Researcher: The target is a HIT domain-containing protein from an unclassified Frankia: MRRYAGSVAFTPLNPATRGHTLVVPNRHHEGIWDVDRSTWQGLMGVVHLVAGKLRQELRPDGINIIQSTGEAATQTMFHLHVHLVPRYAGDAMGPIWPTREVHRASP

The starting binder is a nanobody, numbered sequentially along its chain: QVQLVETGGGSVQAGDSLTLSCAASERIVDNYNIGWYRQVPGKEREPVAALRTKIDFKNYADSVEGRFTISRDNAKNTMYLRMSSLKPEDTAVYYCAAFSLSRTVLTPDYWGQGTQVTVSS

The predicted pose of the binder on its target:
Amino acid sequence: MRRYAGSVAFTPLNPATRGHTLVVPNRHHEGIWDVDRSTWQGLMGVVHLVAGKLRQELRPDGINIIQSTGEAATQTMFHLHVHLVPRYAGDAMGPIWPTREVHRASP
Amino acid sequence: QVQLVETGGGSVQAGDSLTLSCAASERIVDNYNIGWYRQVPGKEREPVAALRTKIDFKNYADSVEGRFTISRDNAKNTMYLRMSSLKPEDTAVYYCAAFSLSRTVLTPDYWGQGTQVTVSS
Repeated sequence: MRRYAGSVAFTPLNPATRGHTLVVPNRHHEGIWDVDRSTWQGLMGVVHLVAGKLRQELRPDGINIIQSTGEAATQTMFHLHVHLVPRYAGDAMGPIWPTREVHRASP
Repeated sequence: QVQLVETGGGSVQAGDSLTLSCAASERIVDNYNIGWYRQVPGKEREPVAALRTKIDFKNYADSVEGRFTISRDNAKNTMYLRMSSLKPEDTAVYYCAAFSLSRTVLTPDYWGQGTQVTVSS
């Protein structure tokens, strides 16, 4: 567990990709509706710093920064956390947005 | 040196609940994060649940999320795994584990002896 000012960073139990990291404020909040602005700003500062470290150490092709609040956003752990998910071409995570329906081109 | 002792295993029917306990020889809150693992014979131990004790952050394997709850009682120096809606695939030997606070990855330093959980259809 790596400690930062007001937050900690660590690997989730089931990483989605190599380098998947959670950043969590030290004080308990359920989600974005319950955190004060100052704590949120500090958390985002740590997220930015950790993202830079992940880029340097792992050289991913991209990164997703994800915070989900509420069941509709698939939150299952009601303790505020921010996912940093390094992305690699062909990784198992796939797209984060729904696929739009399109007409298939005829040969 | 941390000594961990699991209790509460047994045989139950699918849909039942069971709570495992793990007594520790040292104060866990000050020195360790905690977790539960399980092992089916012939397979590797797999993580089930973890608690990062300083920040009270709980994390679960996808296969048990919503059904299992990790918790602790600091006064009794005991940790728990409450398992509800049990399924035959939850049949395994369950181990409690302790992790140094300095670890970023959940790699246990200490293991309990294990307790068998058997879930019949």

Modeller: The structures are computed rather than measured, so every effect on binding is a prediction.

Researcher: What happens to binding if we go with F57→Y?

Modeller: It is predicted to weaken. The binder's F57, in CDR2, rests against the target's F10, L22, V24, M77, H79 and H81. Tyrosine yields no reliable pose, but its hydroxyl may be costly to bury in this largely greasy patch. The starting design stays.

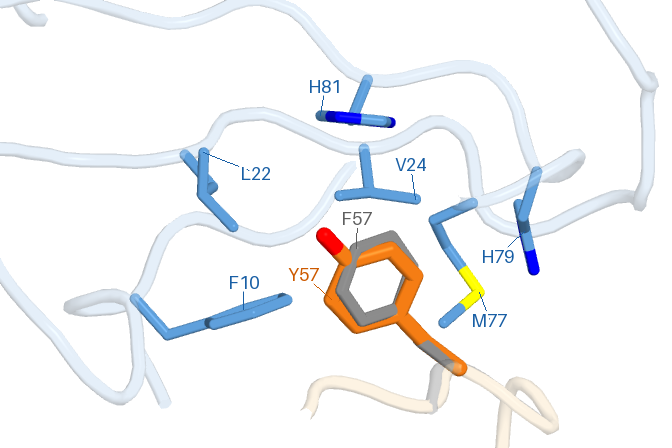
F57→Y overlaid on the earlier pose, with the old side chain gray, the new one orange, and target residues including F10, V24 and M77 blue. In every panel, a dashed line is a polar contact in that particular model; a bond that most other predictions lack is treated as absent in the text.

Researcher: Tell me whether R52→Y/K54→E/N59→H leaves binding better or worse.

Modeller: Better, by prediction, and all three CDR2 swaps carry forward. Y52 keeps arginine's contact with the target's F10 and adds M1. Where K54 had no stable partner, E54 forms a salt bridge with the target's R3. H59 retains asparagine's contact and hydrogen bond with target L13 while reaching P12, L22 and M77. The binder's T104 loses a backbone bond to target T11. Charge pairing and broader packing could both help, but the credit can't be divided.

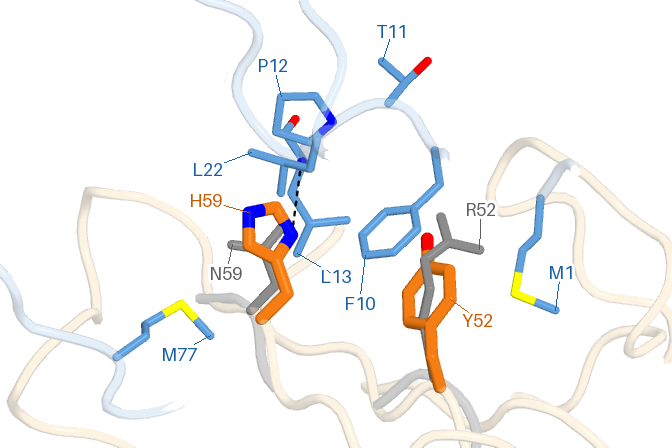
N59→H and R52→Y beside the target's M1, F10, P12, L13, L22 and M77.

Researcher: Does L101→P/R103→K favour binding or disfavour it?

Modeller: The prediction favours it, so both CDR3 swaps are kept. L101 only grazed the target's M1 and R3, whereas P101 nestles against both and makes a backbone hydrogen bond with M1. K103 preserves arginine's backbone bond to M1, and the binder's E54 now also leans on R3. Proline may steady the loop against the target's N-terminus, though its effect isn't isolated.

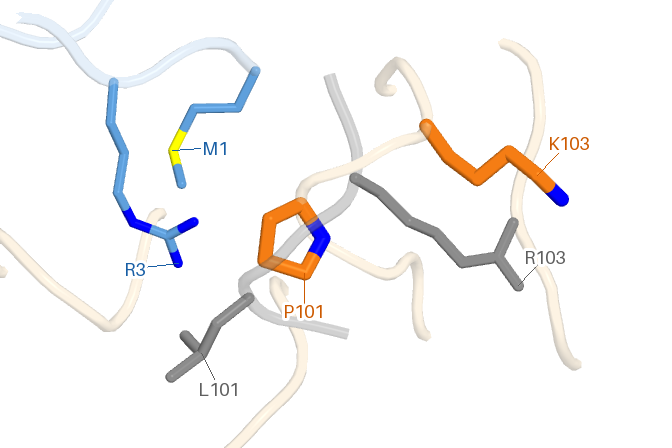
L101→P and R103→K with the target's M1 and R3.

Researcher: How would you characterise the impact of I55→L on the bound state?

Modeller: The modelled bound state is destabilised, and I55 stays. Both side chains touch the target's V8, V24 and N26 from CDR2. Elsewhere, the binder's T104 gains contact with target T11, but D62 loses its backbone bond to N14 and P101 comes off R3. Leucine's different branching may shift how the binder sits.

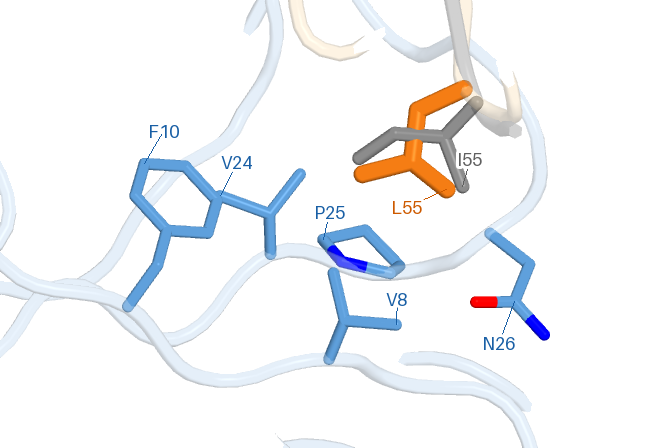
I55→L near the target's V8, V24 and N26.

Researcher: What happens to binding with L106→R?

Modeller: Predicted binding improves, and R106 joins the best design so far. Leucine had no lasting target contact from this CDR3 position. Arginine hydrogen-bonds to the backbone of the target's L13, and the binder's Y60 gains contact with M77. The new bond needn't be the cause, since a polar residue may simply suit this spot better than an idle greasy one.

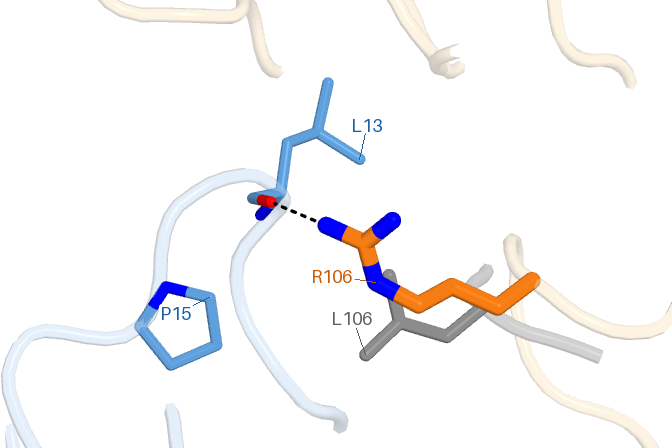
L106→R beside the target's L13 and P15.

Researcher: Is binding better or worse with A50→P/Y52→F?

Modeller: Much worse, the prediction says, so neither is kept. In CDR2, A50 brushed the target's L13 and Y52 lay against F10. The variant has no dependable pose. Proline might distort the backbone leading into the loop, or tyrosine's hydroxyl might matter.

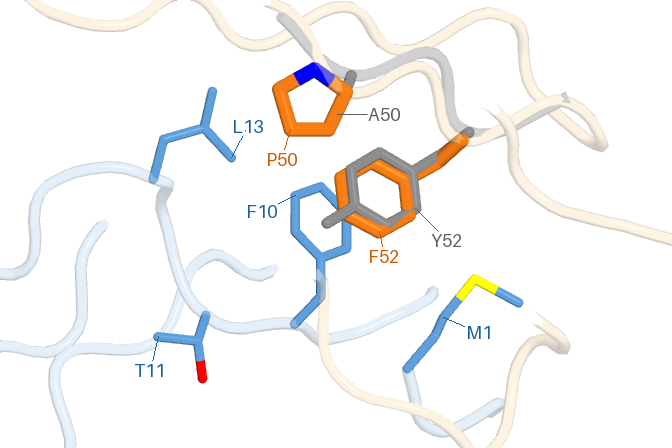
A50→P and Y52→F overlaid on the earlier pose, near the target's F10 and L13.

Researcher: Does Y52→V/I55→L/H59→N favour binding or disfavour it?

Modeller: It is predicted to disfavour it strongly, and is dropped. V52 still meets the target's F10, and L55 keeps isoleucine's partners. N59 touches only target L13, giving up histidine's hydrogen bond and its contacts with P12 and L22. The binder's F57 picks up L22, while P101 again leaves R3. Smaller side chains at 52 and 59 may cover the surface poorly, but I55→L was unfavourable by itself too.

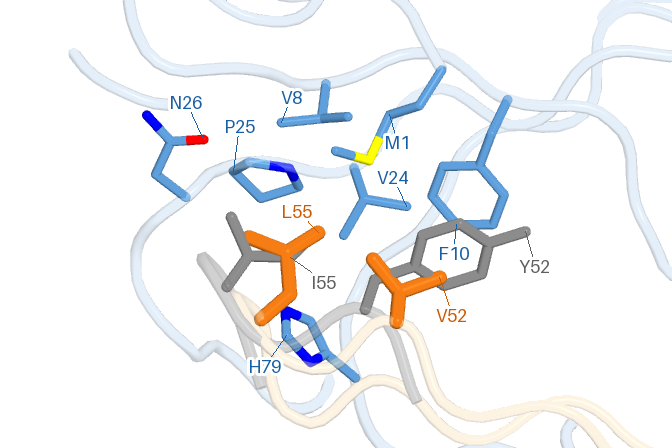
I55→L and Y52→V with the target's V8, F10, V24 and N26.

Researcher: What is the impact of K58→P on the bound state?

Modeller: In the model it is essentially unaltered, so K58 remains. The lysine, in CDR2, only skims the target's M77. Proline sits more firmly against it, but the binder's Y60 loses that same partner, so the changes may cancel.

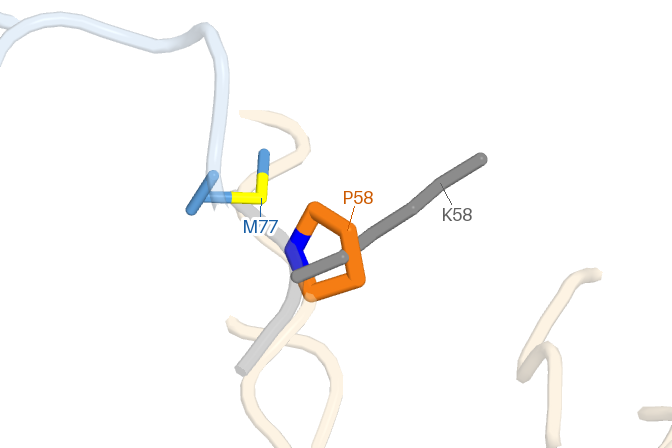
K58→P next to the target's M77.

Researcher: What happens to binding if we go with K103→E?

Modeller: Nothing really; predicted binding is roughly unchanged, and K103 stays. Either residue bonds to the target's M1 backbone to backbone. That needs no particular side chain, which probably explains why reversing the charge matters so little.

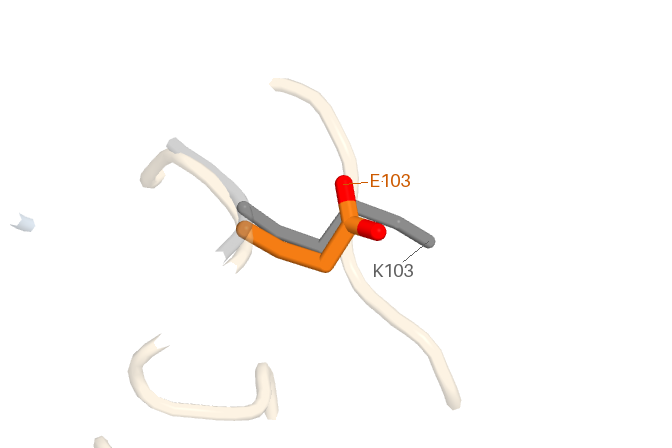
K103→E, with no target residue close enough to be drawn.

Researcher: Tell me whether F57→N/K58→I binds better or worse than the best design so far.

Modeller: It is expected to bind far worse, and is discarded. F57 covered the target's F10, V24, M77, H79 and H81, while K58 hardly reached M77. No trustworthy pose emerges. I suspect small, polar asparagine is a poor match for that patch, though isoleucine could contribute.

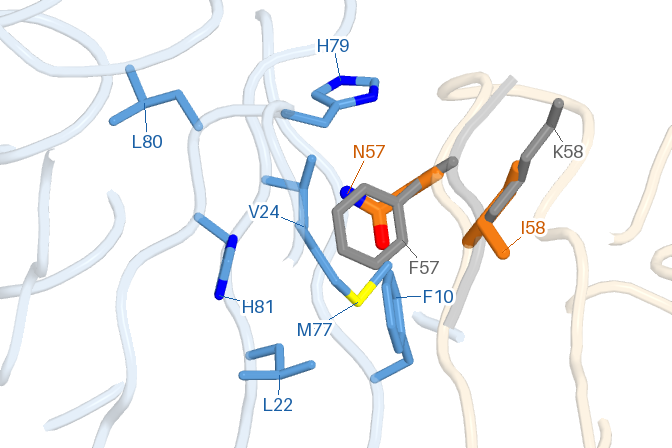
F57→N and K58→I overlaid on the earlier pose, near the target's F10, V24, M77 and H79.

Researcher: Does F57→Y favour or disfavour binding in the present background?

Modeller: The prediction again disfavours it, and F57 stays. This time there is a pose, with tyrosine touching the same target residues as phenylalanine. The contacts alone don't explain the loss, but it fits a site that dislikes an added hydroxyl.

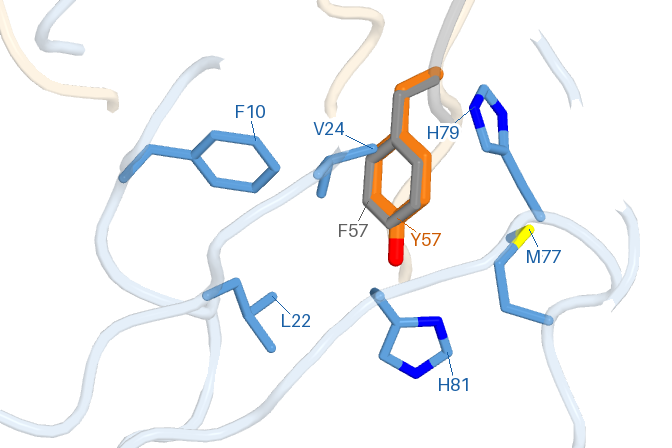
F57→Y among the target's F10, V24, M77, H79 and H81.

Researcher: How would you characterise the impact of Y52→R/F57→L/H59→N?

Modeller: The modelled bound state is greatly destabilised, so none is adopted. Positions 52 and 59 revert to their starting residues as 57 shrinks. Together they covered the target's surface around F10, L13 and M77, and now no pose is convincing. No single swap can be blamed.

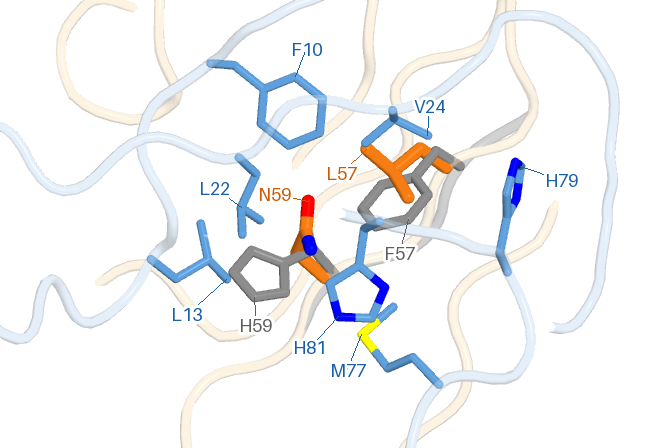
F57→L and H59→N overlaid on the earlier pose, with the target's F10, L13, L22 and M77.

Researcher: What happens with I55→L alone, now that R106 is in place?

Modeller: Predicted binding gets much weaker, and isoleucine stays. Leucine still reaches the target's V8, V24 and N26, yet the binder's P101 once more loses R3. That recurring loss suggests shape at 55 affects how CDR3 sits, although it hardly explains so large a drop.

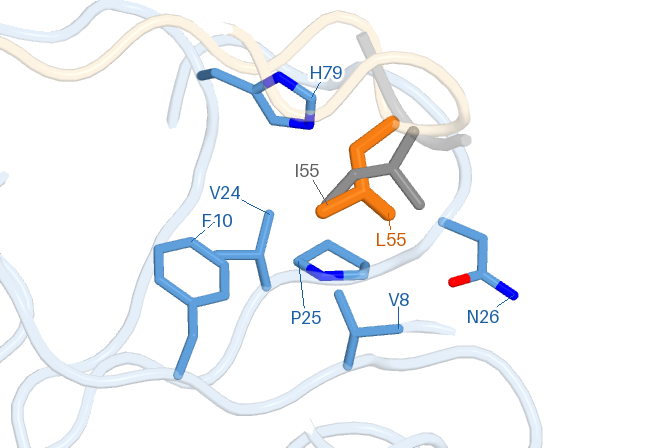
I55→L beside the target's V8, F10, V24 and N26.

Researcher: Does Y52→F/E54→L/R106→L leave binding better or worse?

Modeller: Far worse in the prediction, so it is set aside. F52 keeps the target's F10 and adds M1. L54 touches R3 but cannot form glutamate's salt bridge, and L106 gives up the bond to target L13. Reversing the favourable swap at 106 probably costs something, and the lost charge pair may add to it.

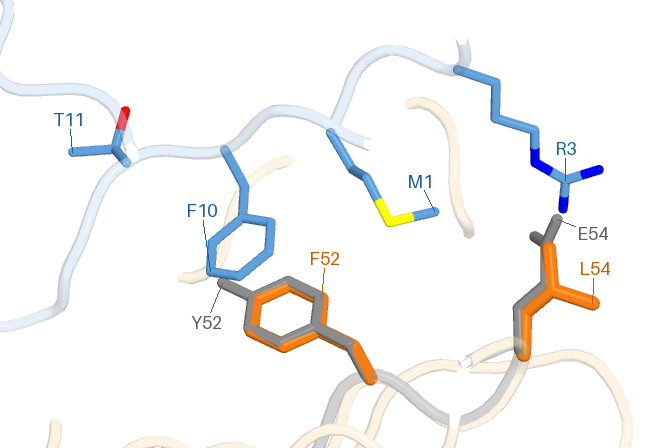
Y52→F and E54→L with the target's M1, R3 and F10.

Researcher: Does D56→N/F57→G/K103→R favour binding or disfavour it?

Modeller: It heavily disfavours predicted binding, and nothing carries forward. D56, in CDR2, only grazed the target's H79, and K103 bonded to M1 through its backbone. With no credible pose I can only infer, but glycine is the likeliest cause, since it leaves no side chain to cover the target's F10, V24 and M77.

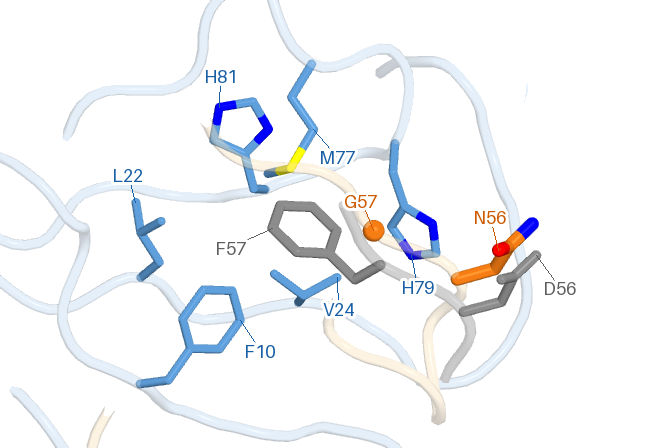
F57→G and D56→N overlaid on the earlier pose, near the target's F10, V24, M77 and H79.

Researcher: What is the impact of H59→M on the bound state?

Modeller: The computed bound state is about as stable, and H59 is retained. Methionine keeps the target's P12 and L13, trades L22 for F10, and loses the hydrogen bond to L13. The binder's R106 gains a bond to target N14, while framework D62 lets go of N14 and E65 loses its bond to T76. Filling this space may matter more than histidine's particular bond.

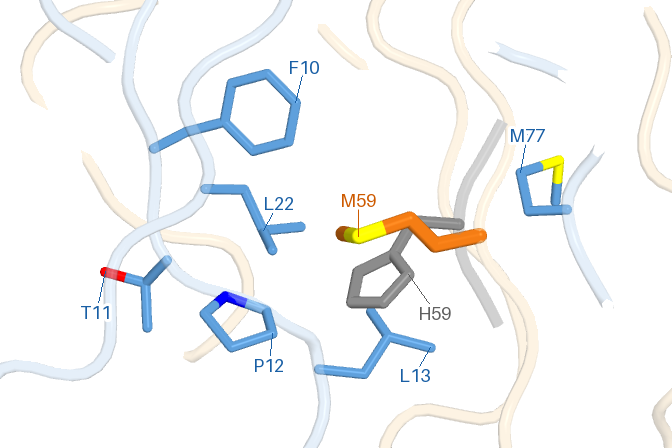
H59→M among the target's F10, P12, L13 and L22.

Researcher: What happens to binding if we go with F57→L by itself?

Modeller: It is predicted to improve, and L57 enters the best design so far. Leucine keeps the target's F10, V24, M77 and H79 but not H81. The binder's I55 also loses V8, Y60 loses M77, and E65 loses its bond to T76, so the contacts don't explain the gain. Perhaps a compact hydrophobic side chain fits more comfortably. The earlier drop with this swap therefore seems to depend on the accompanying reversions at 52 and 59.

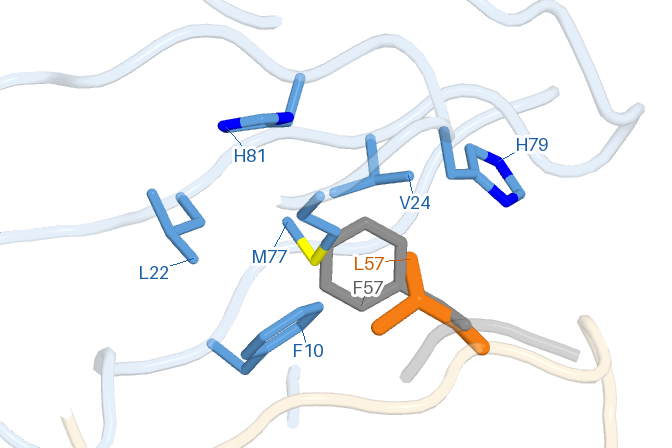
F57→L with the target's F10, V24, M77, H79 and H81.

Researcher: Tell me whether P101→K leaves binding better or worse.

Modeller: Much worse, according to the model, so proline stays. P101 rested on the target's M1 and R3. Lysine still touches M1 and bonds to its backbone, but brings a positive charge close to R3. Repulsion is a plausible cause, perhaps along with a floppier loop.

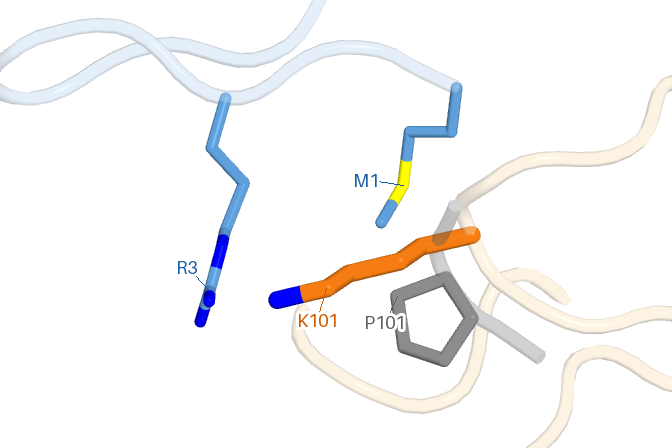
P101→K beside the target's M1 and R3.

Researcher: Does R106→N favour binding or disfavour it?

Modeller: Neither, the prediction suggests, and R106 is kept. Asparagine loses the bond to the target's L13 and finds no regular partner, while the binder's H59 loses L22. That bond thus looks dispensable, and arginine's advantage over leucine may owe more to polarity.

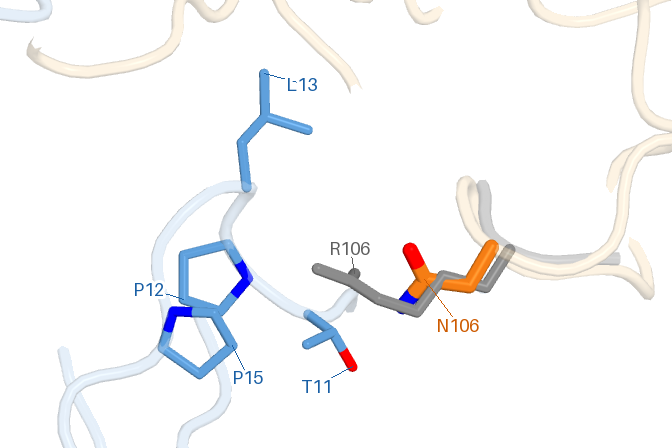
R106→N near the target's P12, L13 and P15.

Researcher: Which design is best overall?

Modeller: The one carrying R52→Y/K54→E/F57→L/N59→H/L101→P/R103→K/L106→R. It is predicted to bind far better than the start, with moderate confidence in its modelled interface.

Its sequence is: QVQLVETGGGSVQAGDSLTLSCAASERIVDNYNIGWYRQVPGKEREPVAALYTEIDLKHYADSVEGRFTISRDNAKNTMYLRMSSLKPEDTAVYYCAAFSPSKTVRTPDYWGQGTQVTVSS

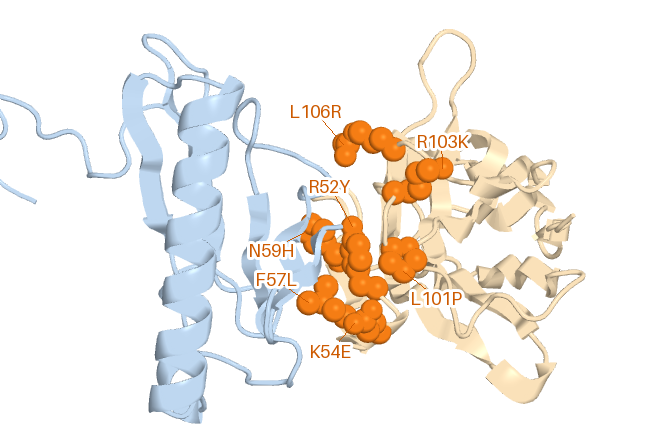
The whole final complex, with the target pale blue, the binder pale orange, and side chains that differ from the start as orange spheres.

Researcher: What does this target want from a binder?

Modeller: The predictions favour hydrophobic cover from CDR2 over the target's F10, V24 and M77. Leucine does best among the residues tried at binder position 57, ahead of phenylalanine. Beside it they favour isoleucine at 55, histidine or methionine at 59 against the target's P12 and L13, and tyrosine at 52 against F10, though 52 never changes alone.

At the target's N-terminus, they favour complementing R3 with glutamate at binder position 54 and proline at 101, both introduced alongside other swaps. Position 103 holds M1 through its backbone and accepts either charge, while 106 seems to prefer a polar residue.

They argue against tyrosine at 57, leucine at 55 or 106, and lysine at 101 near the target's R3. Asparagine or glycine at 57 and proline at 50 also look risky, though that evidence comes only from combined swaps.